# Shaping a nanobody against ribosomal protein L24

The nanobody covers a surface built mostly from strands of its target, 50S ribosomal protein L24 from Bertelyvirus. Aliphatic and aromatic side chains lie there among arginines and asparagines, offering both nonpolar contact and hydrogen bonds.

Target sequence: MSPTEVKKKIKVGSRVRIRKGTPVFAEGHGDKPVRTVARPSWVNVNTLTPRGKVGWIGSGNKQYLVAIGAIEDMEDFS

Starting nanobody: QVQLVESGGGLVQPGGSLRLSCAASGSSISGSNVGWYRQAPGKQRELVAHISSSGSTLYADSVKGRFTISRDNAKNTVYLQMNSLKPEDTAVYYCNEYRIYGDDDTGYDPNTSNSWGQGTQVTVSS

The two are predicted to dock like this:
């Protein structure tokens, strides 16, 4: 999907695919990434920030963030 | 195939309480992460509360101290206790369950479950 289509359709509750190589950030870790996505991976979006970040909750209730431009595909939610 | 049914919504005065239930059928939710979300008219759906498969909880700042999420795996049900309700809590409340395969804290296998209920209306009005 194009970045423009993702921005139009993405909502909290969307299931989205993050492209390989994407730097992943975590709440409380500042602007340093905590890891890089090793393979294209699906997440359930629970946060959309005004600065264009997409967030999900991992194990242990840690919140992770990537840039919205890292979303390469999504399931049709609505 | 997991099916989720929300219940417990209704009309309540400010300051009142409601308990929402998310009842699952078709499969056990004991291995699932479950979230309560809400959507008010004209607004985006937002996370309200989240409970992991291990029982760890997380709350939106706007509900912290007023709402409590809990799970009863034996009854295949997740609850949201909502106290000190305000008019701004008016919304349709949805539950969602999903599973993680493996222990990866980032990115999920596309084969993970992802299920949503149809929602229950909560209206807080004087």

All structures and binding changes here are computed, and none has been checked by measurement. Numbering runs sequentially along each chain and follows no antibody scheme. Swaps are always in the binder, and each variant is built on and compared with the reference, the best design up to that point.

At the start, the binder's framework rests against target V12, G13 and N46, and its CDR2 loop meets target I57 and N61. The long CDR3 loop reaches across target R15, R35, W42, V43, W56 and S59.

## CDR3 and the strand around target W42

What does Y108F+N111Y do?

Predicted binding is about the same, so the starting design remains the reference. Binder Y108 lies against target W42 and V43. Without the hydroxyl, F108 sits in a more hydrophobic cluster of target I18, V24, V37, S41, V43 and W56. Binder L58 and T106 meanwhile lose contact with target I57 and W56, respectively, which may offset any benefit. Position 111 makes no lasting contact in either form.

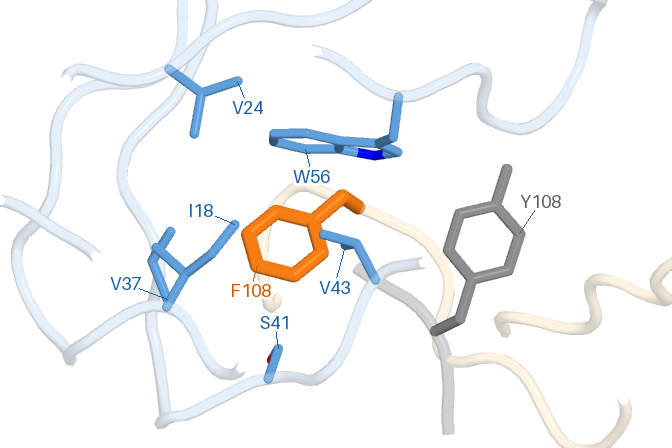
Y108F near target I18, V24, V37, V43 and W56, with the old binder overlaid on the new pose, the old side chain gray, the new one orange and target residues blue. Here and below, any dashes link polar atoms that lie close in one sampled model; a bond that most other predictions lack is treated as absent in the text.

How does S52N+N114D fare?

It is predicted to bind worse, and no reliable bound pose emerges. Binder S52 only grazes target N61, whereas N114 lies against target R15 and hydrogen-bonds to N44. Aspartate might seem a good neighbor for arginine, but it gives up the amide's ability to donate a hydrogen bond. That could matter, though the swaps are not tested separately.

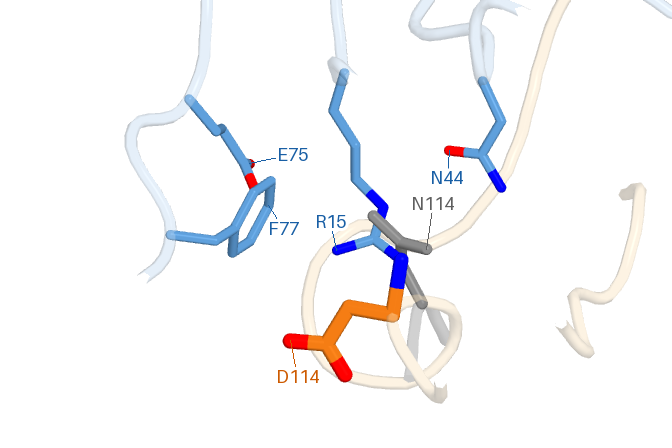
N114D with target R15, N44, E75 and F77.

What comes of G107F+S113A?

The pair is expected to help and becomes the reference. Binder G107 merely brushes target W42, V43 and W56, while F107 sets a ring against S41 and V43, plausibly covering surface that glycine leaves bare. Position 113 has no steady partner before or after.

Hydrogen bonds also rearrange. Binder Y37 gains bonds to target N44 and N46, and the backbone of binder E97 gains one to target R15. Those from binder H50, Y98 and N114 to target N61, I57 and N44, respectively, disappear.

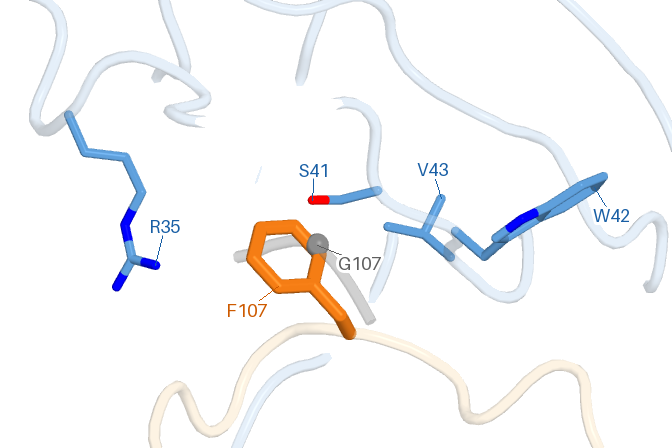
G107F with target R35, S41, W42 and V43.

## CDR3 beside target S59

What happens with D105Q+T106H?

This variant is expected to hurt binding. Binder D105 hydrogen-bonds to target S59 through both backbone and side chain, but Q105 holds no steady contact. Binder T106 bonds to target R35 and W56 and touches Y64, while the larger H106 lies against G58 and S59 instead. Trading these hydrogen bonds for simple contact probably accounts for the decline.

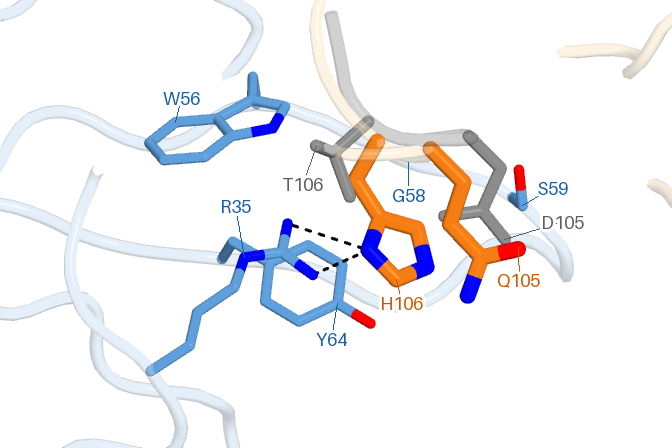
D105Q+T106H with target R35, W56, G58, S59 and Y64.

And N96I+E97R+D105F?

Binding is predicted to be far worse, with no dependable pose. Binder N96 and E97 both sit by target R15, the first only just in reach and the second bonded through its backbone. An arginine at 97 could repel R15, and F105 cannot reproduce the aspartate's side-chain bond to target S59. Any of the swaps could be responsible.

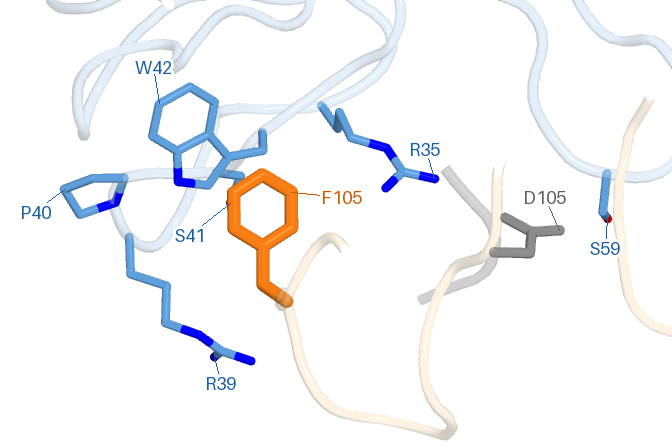
D105F near target R35, R39, W42 and S59, with the variant overlaid on the reference pose.

## The central strand and the CDR2 edge

Where does Y98S+F107I+S115A lead?

It is expected to hurt greatly, and the binder finds no convincing placement. In the reference, binder Y98 rests on target N44 and hydrogen-bonds to N46, a reach that serine lacks. I107 replaces the flat ring against target S41 and V43 with a branched side chain that may fit differently. Binder S115 has only a marginal contact with target S78 to lose.

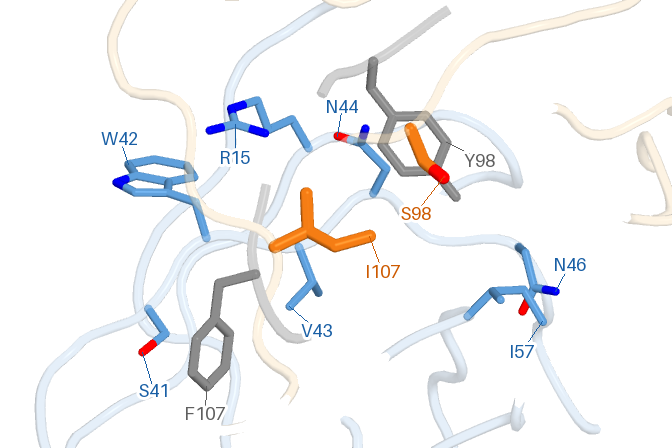
Y98S+F107I with target R15, S41, W42, V43, N44, N46 and I57.

What about L58Q+Y98W+F107G?

The prediction is for much worse binding, without a trustworthy pose. Binder L58 contacts target I57, N61 and Q63, and glutamine makes that spot more polar. W98 is bulkier than tyrosine and lacks its hydroxyl for bonding to target N46. G107 takes away the ring beside target V43, so several supports may be weakened together.

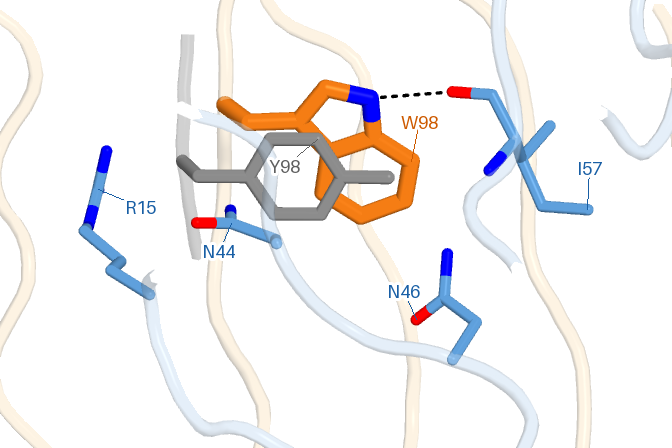
Y98W with target R15, N44, N46 and I57.

How does L58N+D105T+Y108Q compare with the reference?

It is predicted to bind far worse, and its pose is uncertain. N58 offers less nonpolar surface to target I57 than leucine does, and T105 removes the carboxylate beside target S59. In this reference, binder Y108 hydrogen-bonds to target R15 and E75, covers W42 and V43, and pairs backbones with W42. Glutamine could keep the backbone bond but would probably cover that surface less well.

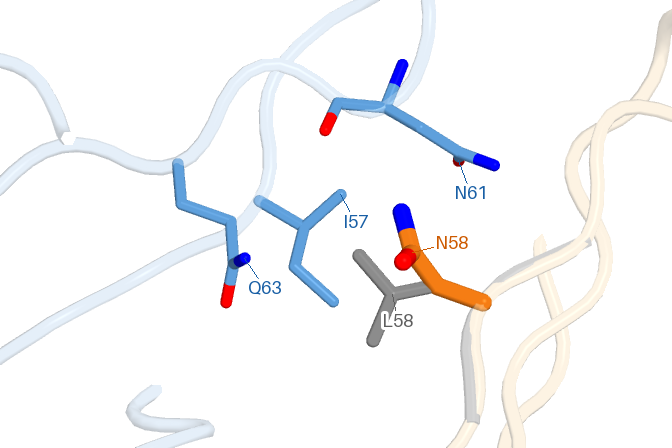
L58N near target I57, N61 and Q63, with the variant overlaid on the reference pose.

## CDR3 between target R15 and Y64

What is the effect of Y101D+F107L+N111T?

These swaps are expected to help greatly, and the variant becomes the reference. Where binder F107 touches target S41 and V43, L107 contacts R15, W42 and V43 and pairs its backbone with W42. It takes over this site from binder Y108, which loses its hold. Binder D105 gains a hydrogen bond to target Y64, and the backbone of binder T112 gains one to target R15.

Neither 101 nor 111 has a steady contact before or after. The gain may come from the resettled loop, and cannot be assigned to leucine alone.

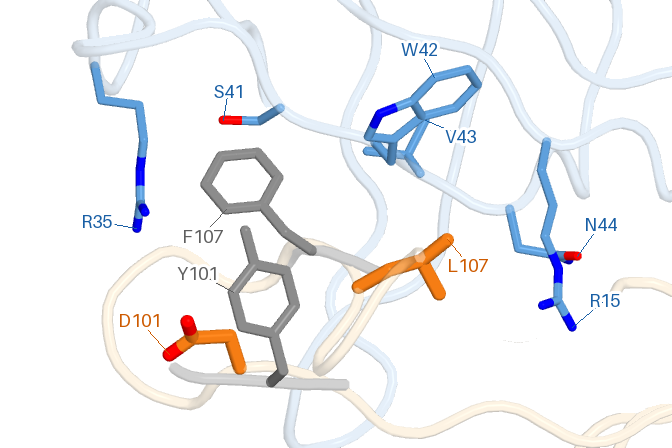
Y101D+F107L with target R15, R35, S41, W42, V43 and N44.

What follows from H50Y+E97V+D105V?

Far worse binding is predicted, and no credible pose forms. Binder D105 now touches target G58 and hydrogen-bonds to W56, S59 and Y64, and valine cannot supply the side-chain part of that network. Y50 may be too long for the place where histidine touches target I57 and bonds to N61. Binder E97 bonds to target R15 through its backbone, so the cost of V97 is less clear.

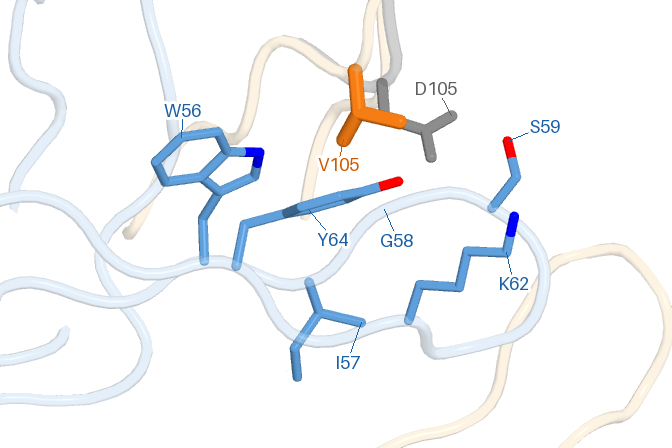
D105V near target W56, G58, S59 and Y64, with the variant overlaid on the reference pose.

How does D105E+L107F+Y108I turn out?

It is predicted to bind better and takes over as the reference. Binder F107 lies among target R35, V37, S41, V43 and W56. The site that L107 occupied, against target R15, W42 and V43, passes to I108, along with the backbone bond to W42. Since Y108 had no steady contact, filling both neighboring sites is a plausible source of the gain.

Binder E105 keeps a backbone bond and contact with target S59 but loses the aspartate's wider network. Binder D104 exchanges a backbone bond to target R35 for a salt bridge, and binder T106 leaves target S41 and V43.

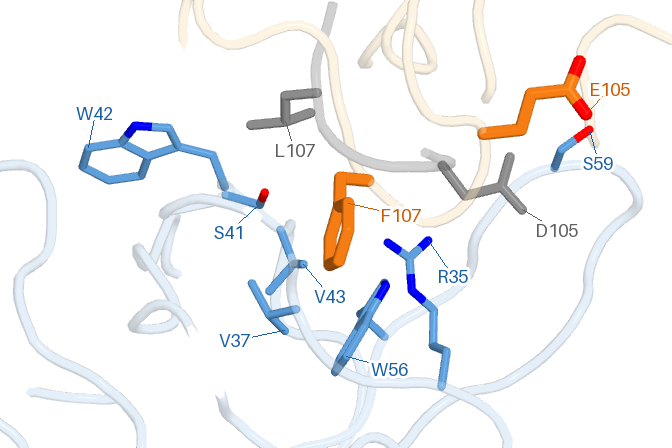
D105E+L107F with target R35, V37, S41, V43, W56 and S59, with the old binder overlaid on the new pose.

What does Y98D+E105H+P110F bring?

The combination is expected to hurt badly and leaves the pose unresolved. D98 puts a short, charged group where the binder's tyrosine rests on target N44, and H105 removes the acid beside target S59. Binder P110 touches target W42 and restricts its own backbone, so phenylalanine may loosen the loop despite offering more surface.

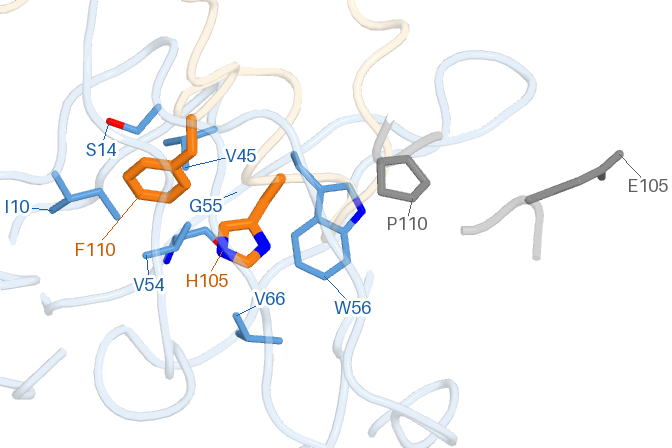
E105H+P110F with target I10, S14, V45, V54 and W56, with the variant overlaid on the reference pose.

## Target N61 and the flanking arginines

What happens under S56E+D101E+A113K?

The variant is predicted to bind much worse. Binder E56 keeps the serine's backbone bond to target N61, but leans on G60 in place of N61. Binder D101 forms a salt bridge with target R39 in this reference, and E101 makes no steady contact, suggesting that length matters as well as charge. K113, like the alanine before it, only skims target R15, and it also brushes E75. Binder F107 loses contact with target R35.

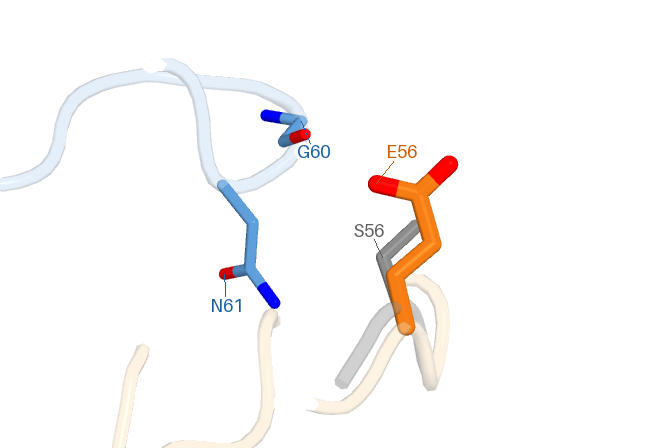
S56E with target G60 and N61.

How about L58H+F107L?

This pair is expected to hurt greatly, and the pose shifts. Binder H58 retains target I57 but loses the leucine's contacts with N61 and Q63. L107 leaves the phenylalanine's site by target V37 and W56 for the one at R15, W42 and V43. The hydrogen bond from binder H50 to target N61 goes, as does the salt bridge from binder D104 to target R35.

The same leucine placement accompanied a large predicted gain earlier. Its value may depend on its neighbors, or H58 may be the main liability.

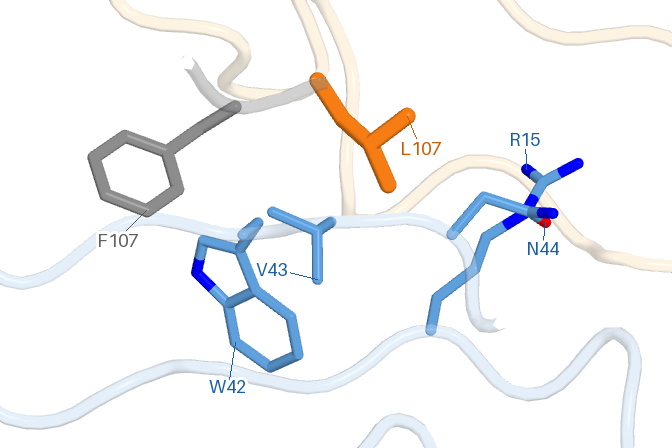
F107L with target R15, W42, V43 and N44, with the old binder overlaid on the new pose.

## Around target R35 and W56

What results from E97T+D104F+F107G?

Predicted binding is far worse, with no reliable placement. F104 cannot form the aspartate's salt bridge to target R35, and G107 removes the ring lying among target R35, V37, S41, V43 and W56. These adjacent losses probably compound each other. T97 could in principle keep the backbone bond to target R15, so its part is unclear.

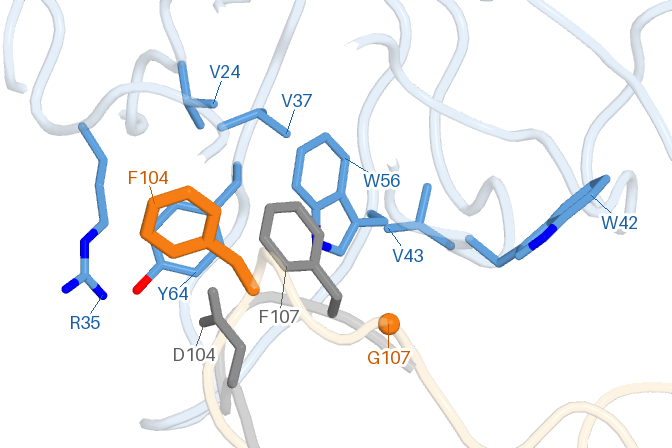
D104F+F107G with target V24, R35, V37, V43, W56 and Y64.

What does T106H+N114E change?

It is predicted to bind far worse, and no pose can be trusted. Binder T106 fits against target R35, W56 and Y64, hydrogen-bonding to R35 and, through its backbone, to W56. Histidine may be too bulky there. Binder N114 touches target R15 and bonds to the backbone of G13, while its own backbone bonds to target S78. Glutamate, like the aspartate tried earlier, lacks a side-chain donor.

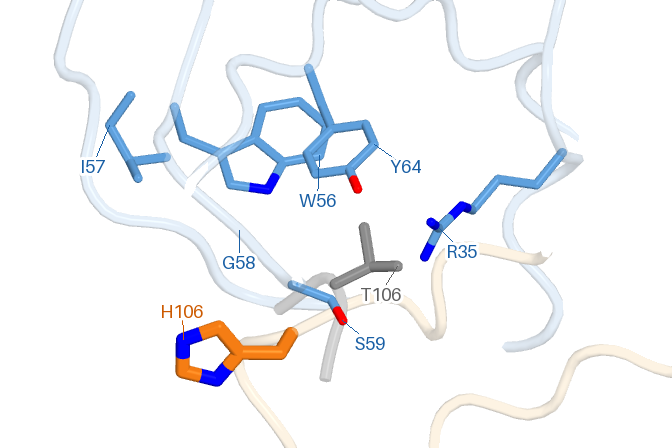
T106H with target R35, W56, G58, S59 and Y64.

How does H50F+I51T+T106Q perform?

It is expected to hurt severely, leaving the binding pose in doubt. F50 could still cover target I57 but cannot make the histidine's hydrogen bond to N61. Binder I51 hardly reaches target N61, so contacts say little about T51. Q106 is polar but longer than threonine and, like histidine, may fit poorly among target R35, W56 and Y64.

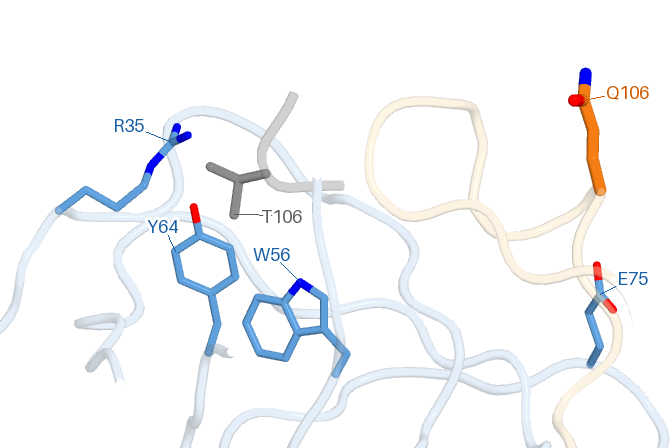
T106Q near target R35, W56, Y64 and E75, with the variant overlaid on the reference pose.

## The whole interface

The best design is the reference established by D105E+L107F+Y108I. Relative to the start it carries Y101D+D105E+G107F+Y108I+N111T+S113A, and it is predicted to bind far better, with a confidently modelled interface.

Final nanobody: QVQLVESGGGLVQPGGSLRLSCAASGSSISGSNVGWYRQAPGKQRELVAHISSSGSTLYADSVKGRFTISRDNAKNTVYLQMNSLKPEDTAVYYCNEYRIDGDDETFIDPTTANSWGQGTQVTVSS

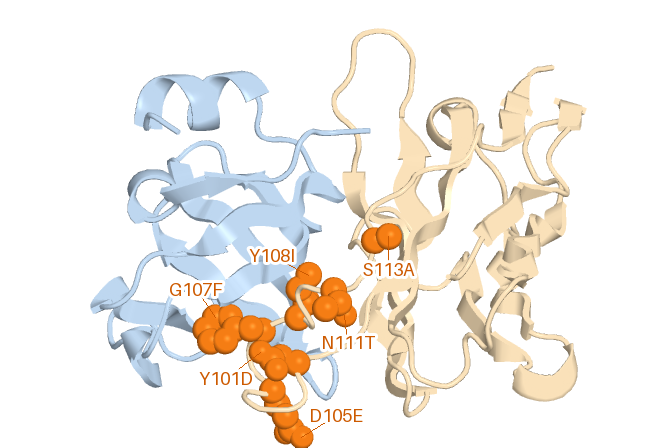
The final complex, with the target pale blue, the binder pale orange and side chains that differ from the start shown as orange spheres.

What does this target want from a binder?

The predictions favor a pair of hydrophobic side chains in CDR3: phenylalanine at 107 against target V37, V43 and W56, and isoleucine at 108 against target R15, W42 and V43, with its backbone bonded to W42. Around them, they favor aspartates at 101 and 103 for target R39 and at 104 for target R35. An acidic residue at 105 suits the place beside target S59, and a compact threonine at 106 fits among target R35, W56 and Y64.

Further out, the favored binder keeps H50 and L58 at target I57 and N61, Y37 and Y98 by target N44, P110 on target W42, and the N114 amide at target G13.

The predictions argue against returning to glycine at 107, enlarging 106, removing the acid at 104 or 105, lengthening D101, putting polar groups at 58, placing an acid at 114, or replacing H50 or Y98. Every variant combines swaps, so each of these preferences is an inference from changes made together.